The surface of the target that this binder covers is a patch of neighboring strands and the loops beside them. It is chemically mixed, with exposed aromatic rings, several lysines and a few small nonpolar side chains. The target is the YdhG-like domain-containing protein from Anaerorhabdus furcosa, and the binder is a 72-residue helical minibinder. Structures and outcomes alike were computed from predicted models, not measured at the bench.

Target sequence: MHTVDHYLESLKGIRKNRLEEVVDYIRTKYPHVEESCSLSPKWNYPTFKTGDNYVALASVKNYISIHFGRYGATKIIGERNPKIQTKVGCVNIKDKDEWPIEDIQKAIDFTLR

Starting binder sequence: SKTVRLAIAALLRALSPEELRNMSRSNLQIAVFMAFMKLEEQGYEIFYTEEIVEEVMRELREYVERVARESQ

Here is the predicted structure of the unmutated complex.
Amino acid sequence: MHTVDHYLESLKGIRKNRLEEVVDYIRTKYPHVEESCSLSPKWNYPTFKTGDNYVALASVKNYISIHFGRYGATKIIGERNPKIQTKVGCVNIKDKDEWPIEDIQKAIDFTLR
Amino acid sequence: SKTVRLAIAALLRALSPEELRNMSRSNLQIAVFMAFMKLEEQGYEIFYTEEIVEEVMRELREYVERVARESQ
Repeated sequence: MHTVDHYLESLKGIRKNRLEEVVDYIRTKYPHVEESCSLSPKWNYPTFKTGDNYVALASVKNYISIHFGRYGATKIIGERNPKIQTKVGCVNIKDKDEWPIEDIQKAIDFTLR
Repeated sequence: SKTVRLAIAALLRALSPEELRNMSRSNLQIAVFMAFMKLEEQGYEIFYTEEIVEEVMRELREYVERVARESQ
């Protein structure tokens, strides 16, 4: 069974620390959101949902990817962090990138509020 | 478009039509974004807009519904 905690336990170092910080923020501020880690048998990524909106987290080879169900959320991060790759639905943050936790939290608030 | 077709192909390699048909809208959107992420890991240069994401979801829904009808 794949849970968010199990996913985090599989991580190490900066990837674990960064994703734990995000998960702790969501759990503290939005304790009512539905969390899961089993989109399908093959894709097991932490996901936090309220209605049709969500935040999903992935640690992949080259970066952490944070996905936002509400369009516009990634602009909140990208406007102040031009070196971070931003797309219409996600931001991709490399280990060398500065970690913009305050702007990430604002994007989460925009999405889950 | 080419981006839409690539995304649909990636999704169908990873997920069965039945799995996709049973997804909520939000889970389907997550799957679309994960497909784009997987394509980029494979070396594709993918540019997509909100419109492209919505088109992938719409075409994928139509495909999986057609498959379900043909299996009756």

In the starting template, binder helix 3 ran across the middle of the patch. Its N27 met target L39 and K49, Q29 met target Y54 and Y71, M34 met target W43, Y45 and H67, and M37 met target A58 and V60. Near its end, binder E40 paired with target K87. Binder L11, A14 and L15 covered target W43 from the side, while binder Y48, E50 and E54 reached target K87, V88 and Y71.

The first mutant combined A31E and V53N in the binder. It was far less likely to bind, by the model, so the template stayed unchanged. A31 had rested on target W43 from helix 3, and V53, on helix 4, had only grazed target Y71 and V88. The mutant was not placed with confidence, so its new contacts cannot be read. One plausible reason is that glutamate put a charge where a small nonpolar side chain had met an aromatic ring.

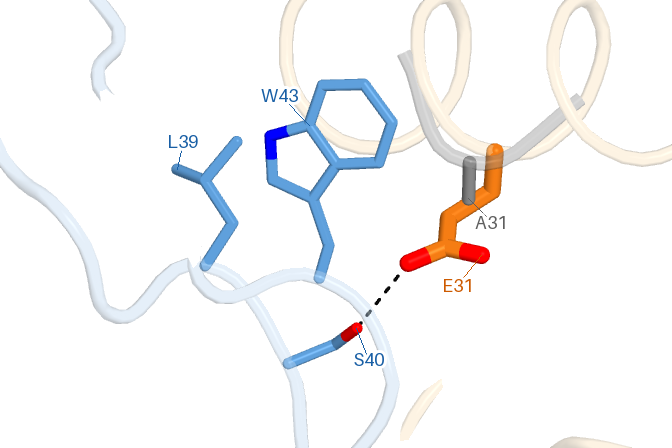
Close-up of A31E, with the old side chain in gray, the new one in orange and target residues L39, S40 and W43 in blue. These views use one predicted model apiece and draw its polar contacts as dashes; a bond that most other predictions lack is treated as absent in the text.

The next mutant paired N27L with Q29G, both on binder helix 3. It was inferior by the score, and neither substitution was kept. N27 had touched target L39 and hydrogen-bonded to K49; Q29 had hydrogen-bonded to target Y54 and Y71. No trustworthy placement came back, but both substitutions removed side chains able to form those polar contacts, which may have contributed.

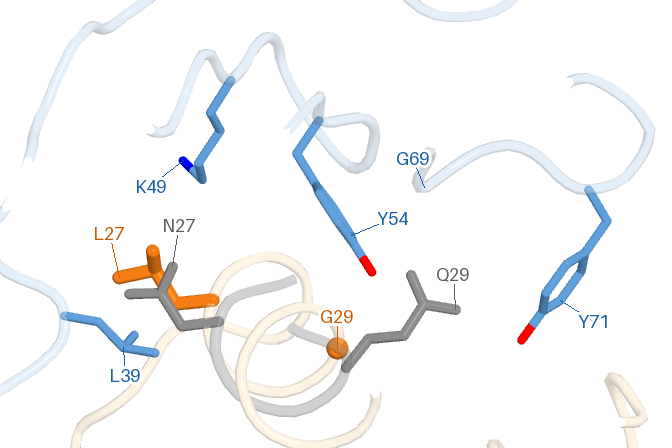
Close-up of N27L and Q29G, with target residues L39, K49, Y54, G69 and Y71.

E40V and Y48H were then tried together. This mutant was expected to reduce affinity, and the template held. E40 had formed a salt bridge with target K87, whereas V40 only brushed target Y63. In the loop after helix 3, H48 kept a weaker touch on target K87 and V88 than Y48 had. Valine has no charge to offer a lysine, a likely part of the loss.

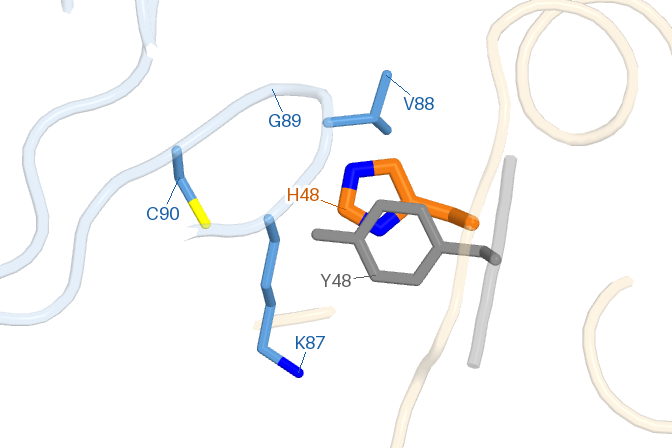
Close-up of Y48H, with target residues K87, V88, G89 and C90.

Another mutant carried E19A on binder helix 2 and M37Y on helix 3. By the model it was less likely to bind, and the template was retained. E19 had made only marginal contact with target S40 and P41, but M37 had sat against target A58 and V60. The prediction gave no dependable position for either new side chain. Tyrosine is bulkier than methionine and may have fitted poorly there, though the pair leaves this open.

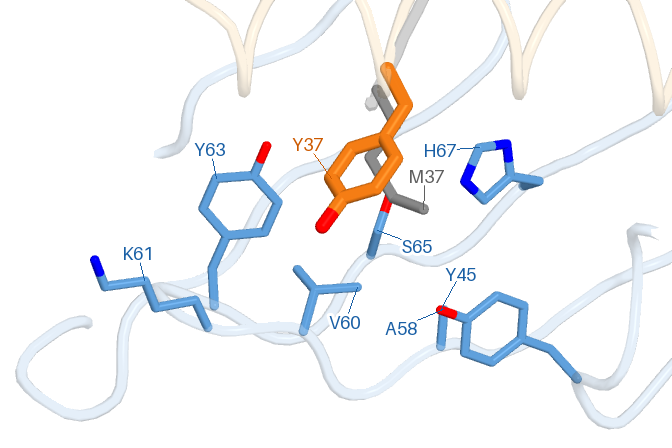
Close-up of M37Y, with target residues Y45, A58, V60, K61, Y63, S65 and H67.

With S26T and E40W, the mutant was expected to leave affinity about the same, so neither substitution was carried forward. At the start of helix 3, T26 touched target K49 and Y54 but gave up the hydrogen bond S26 had made to K49. W40 lay against target K87 and C90 in place of the salt bridge. Tryptophan's large surface may have offset some of the lost polar contact.

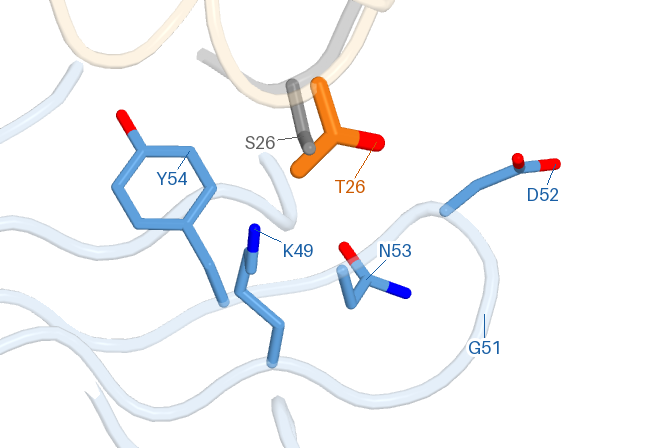
Close-up of S26T, with target residues K49, G51, D52, N53 and Y54.

L15Q was combined with E40Y. The result was inferior by the score, leaving the template as before. L15, in the loop after helix 1, had covered target W43; Q15 only skimmed W43 and S40. Y40 hydrogen-bonded to target Q85 but lost the charge pairing with K87. Glutamine's polar end probably suited the tryptophan less well than leucine did.

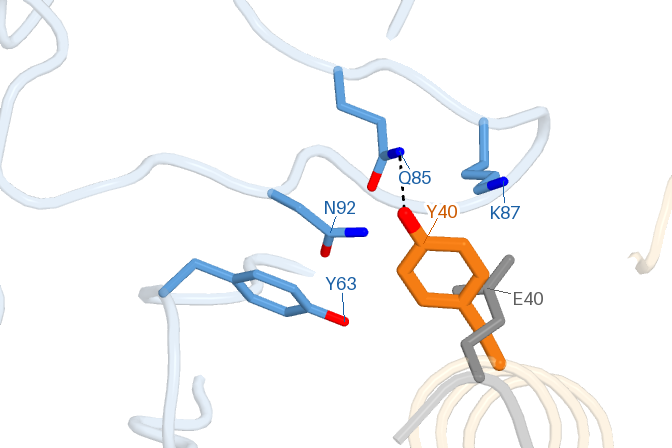
Close-up of E40Y, with target residues Y63, Q85, K87 and N92.

Two arginines came next, as Q29R and V53R. This mutant was predicted to bind less well, and the template did not change. R29 lost Q29's hydrogen bonds to target Y54 and Y71 and made only slight contact around D52, Y54 and G69. R53 did gain a hydrogen bond to target Y54, yet binder L15 came away from target W43. One new polar contact apparently did not repay those losses.

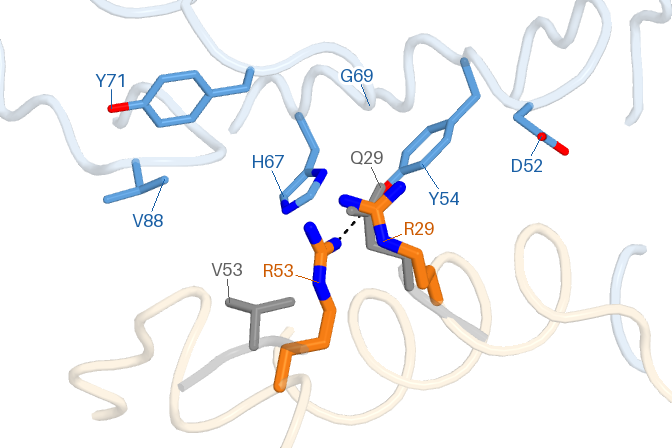
Close-up of Q29R and V53R, with target residues D52, Y54, H67, G69, Y71 and V88.

E40N and E54R altered two acidic binder positions. The mutant was less likely to bind, by the model, and was set aside. N40 came near target Y63 and K87 without a salt bridge, and R54 held no lasting contact where E54 had hydrogen-bonded to target Y71. Asparagine is neutral, so it could not replace glutamate's charge attraction to K87.

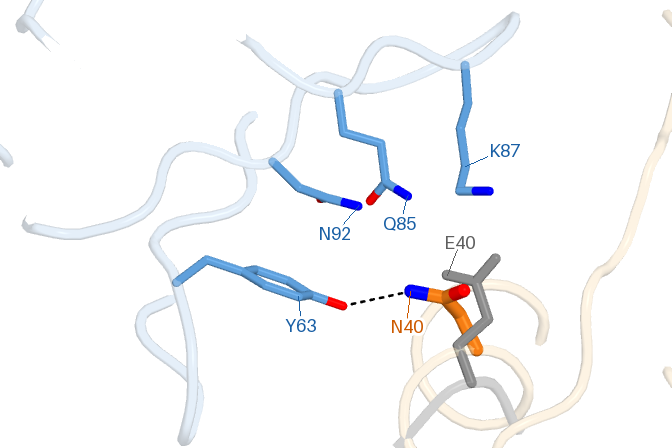
Close-up of E40N, with target residues Y63, Q85, K87 and N92.

E41Q and V53F gave a mutant expected to bind about as well as the template, which therefore stayed in place. Q41, on helix 3, settled against target V60 and hydrogen-bonded to Y63, where E41 had made only light contact. F53 still just grazed target Y71. Meanwhile binder Q29 lost its hydrogen bonds to target Y54 and Y71, so gains and losses may have roughly cancelled.

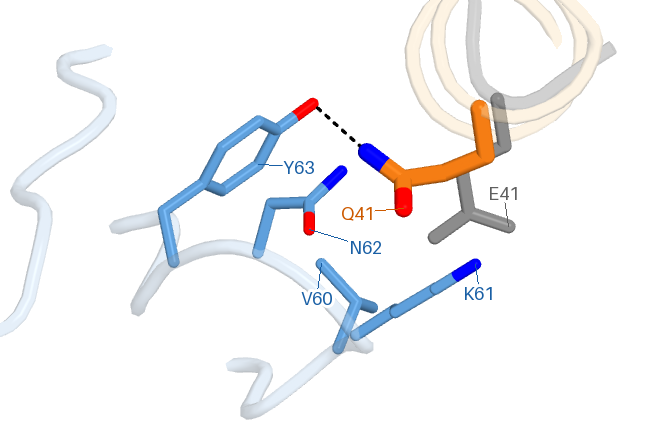
Close-up of E41Q, with target residues V60, K61, N62 and Y63.

A35N and E40P, both on helix 3, were tested as a pair. Affinity was expected to fall, and the template was kept. A35 had lightly touched target W43, and E40 had held its salt bridge to K87; the mutant's own contacts could not be resolved with confidence. Proline is a poor fit within a helix and also lacks glutamate's charge, either of which could have hurt.

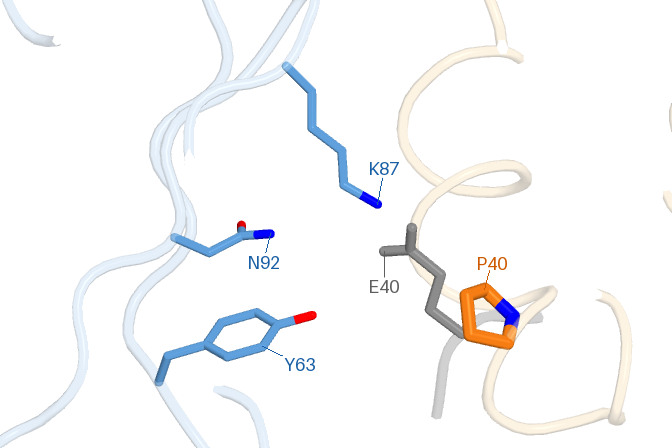
Close-up of E40P, with target residues Y63, K87 and N92.

N27P came with E50Q. By the score this mutant was inferior, and neither substitution entered the template. N27 had bonded to target K49 and rested on L39, while E50, on helix 4, had lain against target Y71 and V88. The model was unsure of the mutant's pose. Proline cannot supply the polar side chain that asparagine had offered K49, a possible factor.

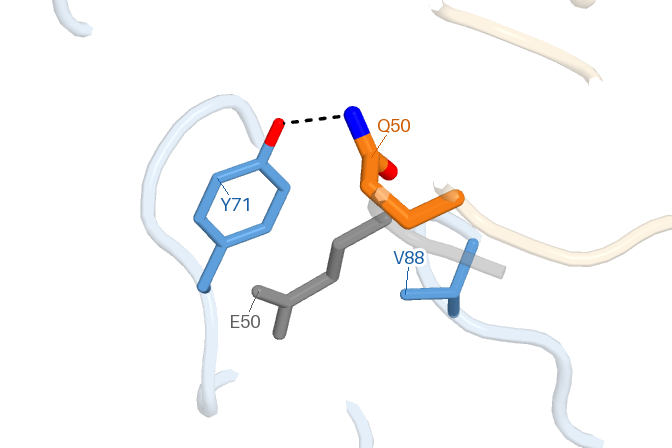
Close-up of E50Q, with target residues Y71 and V88.

In the mutant with N27D and M34L, predicted affinity was essentially unchanged, and the template remained. D27 kept its contact with target L39 and formed a salt bridge with K49. L34 stayed on target W43 and Y45 but no longer reached H67. The new charge pairing may have been balanced by that loss and by weaker hydrogen bonding from binder S24, S26 and Q29.

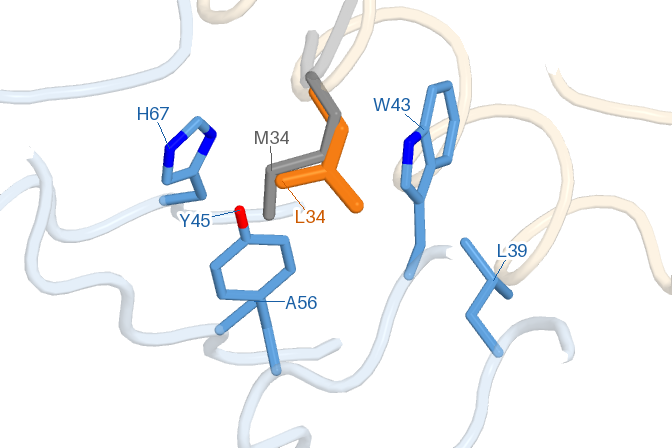
Close-up of M34L, with target residues L39, W43, Y45, A56 and H67.

Q29I was joined to E40D. The mutant was expected to reduce affinity, and the template went on unaltered. I29 rested on target Y54 but could not replace the hydrogen bonds to Y54 and Y71. D40 preserved the salt bridge with target K87 and added a hydrogen bond to Y63, so charge at position 40 was not enough by itself. Binder L15 also moved off target W43, which may have mattered.

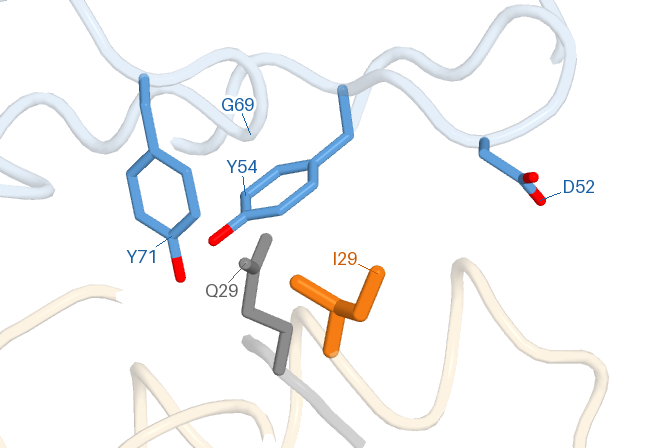
Close-up of Q29I, with target residues D52, Y54, G69 and Y71.

L15M was paired with E40P. This mutant was less likely to bind, by the model, and the template was left alone. L15 had covered target W43 and E40 had paired with K87, but the new arrangement was too uncertain to interpret. Methionine is nonpolar like leucine, so the helix-breaking proline is the likelier culprit, though the pair does not prove it.

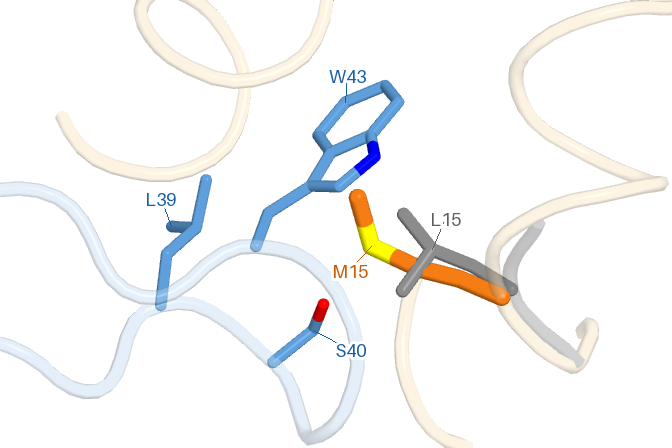
Close-up of L15M, with target residues L39, S40 and W43.

Q29M and M37N followed, again on helix 3. The mutant was far superior by the score, and both substitutions were carried into a new template. M29 traded hydrogen bonds for nonpolar contact with target Y54 and Y71. N37 gave up target A58 and V60 but hydrogen-bonded to N92. Methionine's long, flexible side chain may suit the two aromatic rings, and asparagine the polar N92; their shares cannot be separated.

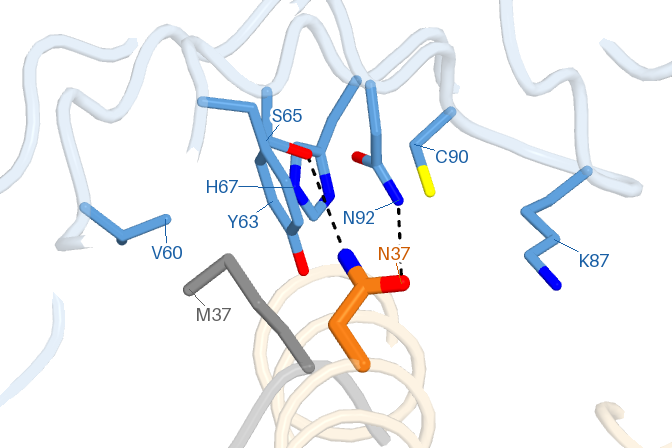
Close-up of M37N, with target residues V60, Y63, S65, H67, K87, C90 and N92.

On that template, A10Y and F33S were introduced. The mutant was more likely to bind, by the model, and both substitutions were kept. Y10, on helix 1, now lay against target W43, where A10 had made no lasting contact. S33 left target V88 and G89 and hydrogen-bonded to H67. An added aromatic contact and a small polar partner for histidine both make chemical sense, but the gain belongs to the pair.

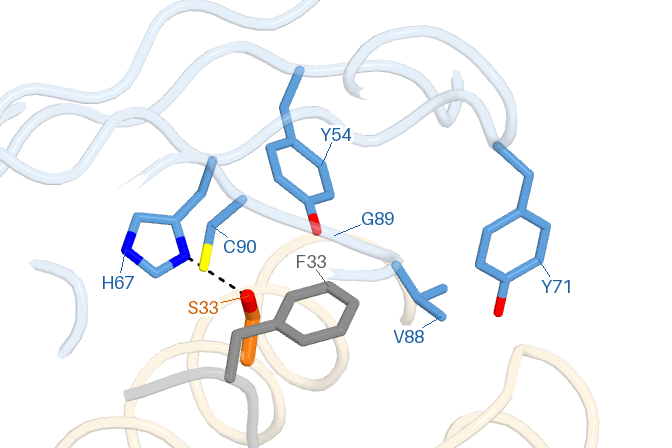
Close-up of F33S, with target residues Y54, H67, Y71, V88, G89 and C90.

The best design therefore carried A10Y, Q29M, F33S and M37N, and was predicted to bind far better than the starting binder.

Final binder sequence: SKTVRLAIAYLLRALSPEELRNMSRSNLMIAVSMAFNKLEEQGYEIFYTEEIVEEVMRELREYVERVARESQ

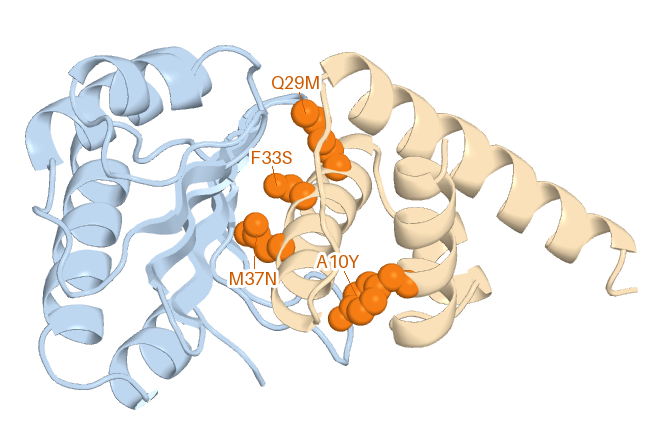
The whole final complex, with the target in pale blue, the binder in pale orange and the side chains that differ from the start as orange spheres.

Taken together, the predictions favored a binder that meets this target's aromatic and polar spots with different side chains. Around target W43 they favored nonpolar or aromatic cover from binder positions 10, 11, 14, 15 and 34; mutants that put glutamate at 31 or glutamine at 15 fared worse. Beside target L39 and K49, position 27 wanted a polar side chain, with asparagine or aspartate both workable. Position 29 did best with methionine against target Y54 and Y71, while glycine, arginine and isoleucine all appeared in weaker mutants. Serine at 33 and asparagine at 37 gave target H67 and N92 polar partners, whereas tyrosine at 37 came with a loss.

Position 40 was best left as glutamate, facing target K87 and Q85. Tryptophan there was roughly neutral in its one pairing, and every other replacement tried, including proline twice, sat in a worse mutant. Because substitutions always came in pairs, these are leanings, not isolated effects, and whether any of these designs truly binds remains unknown.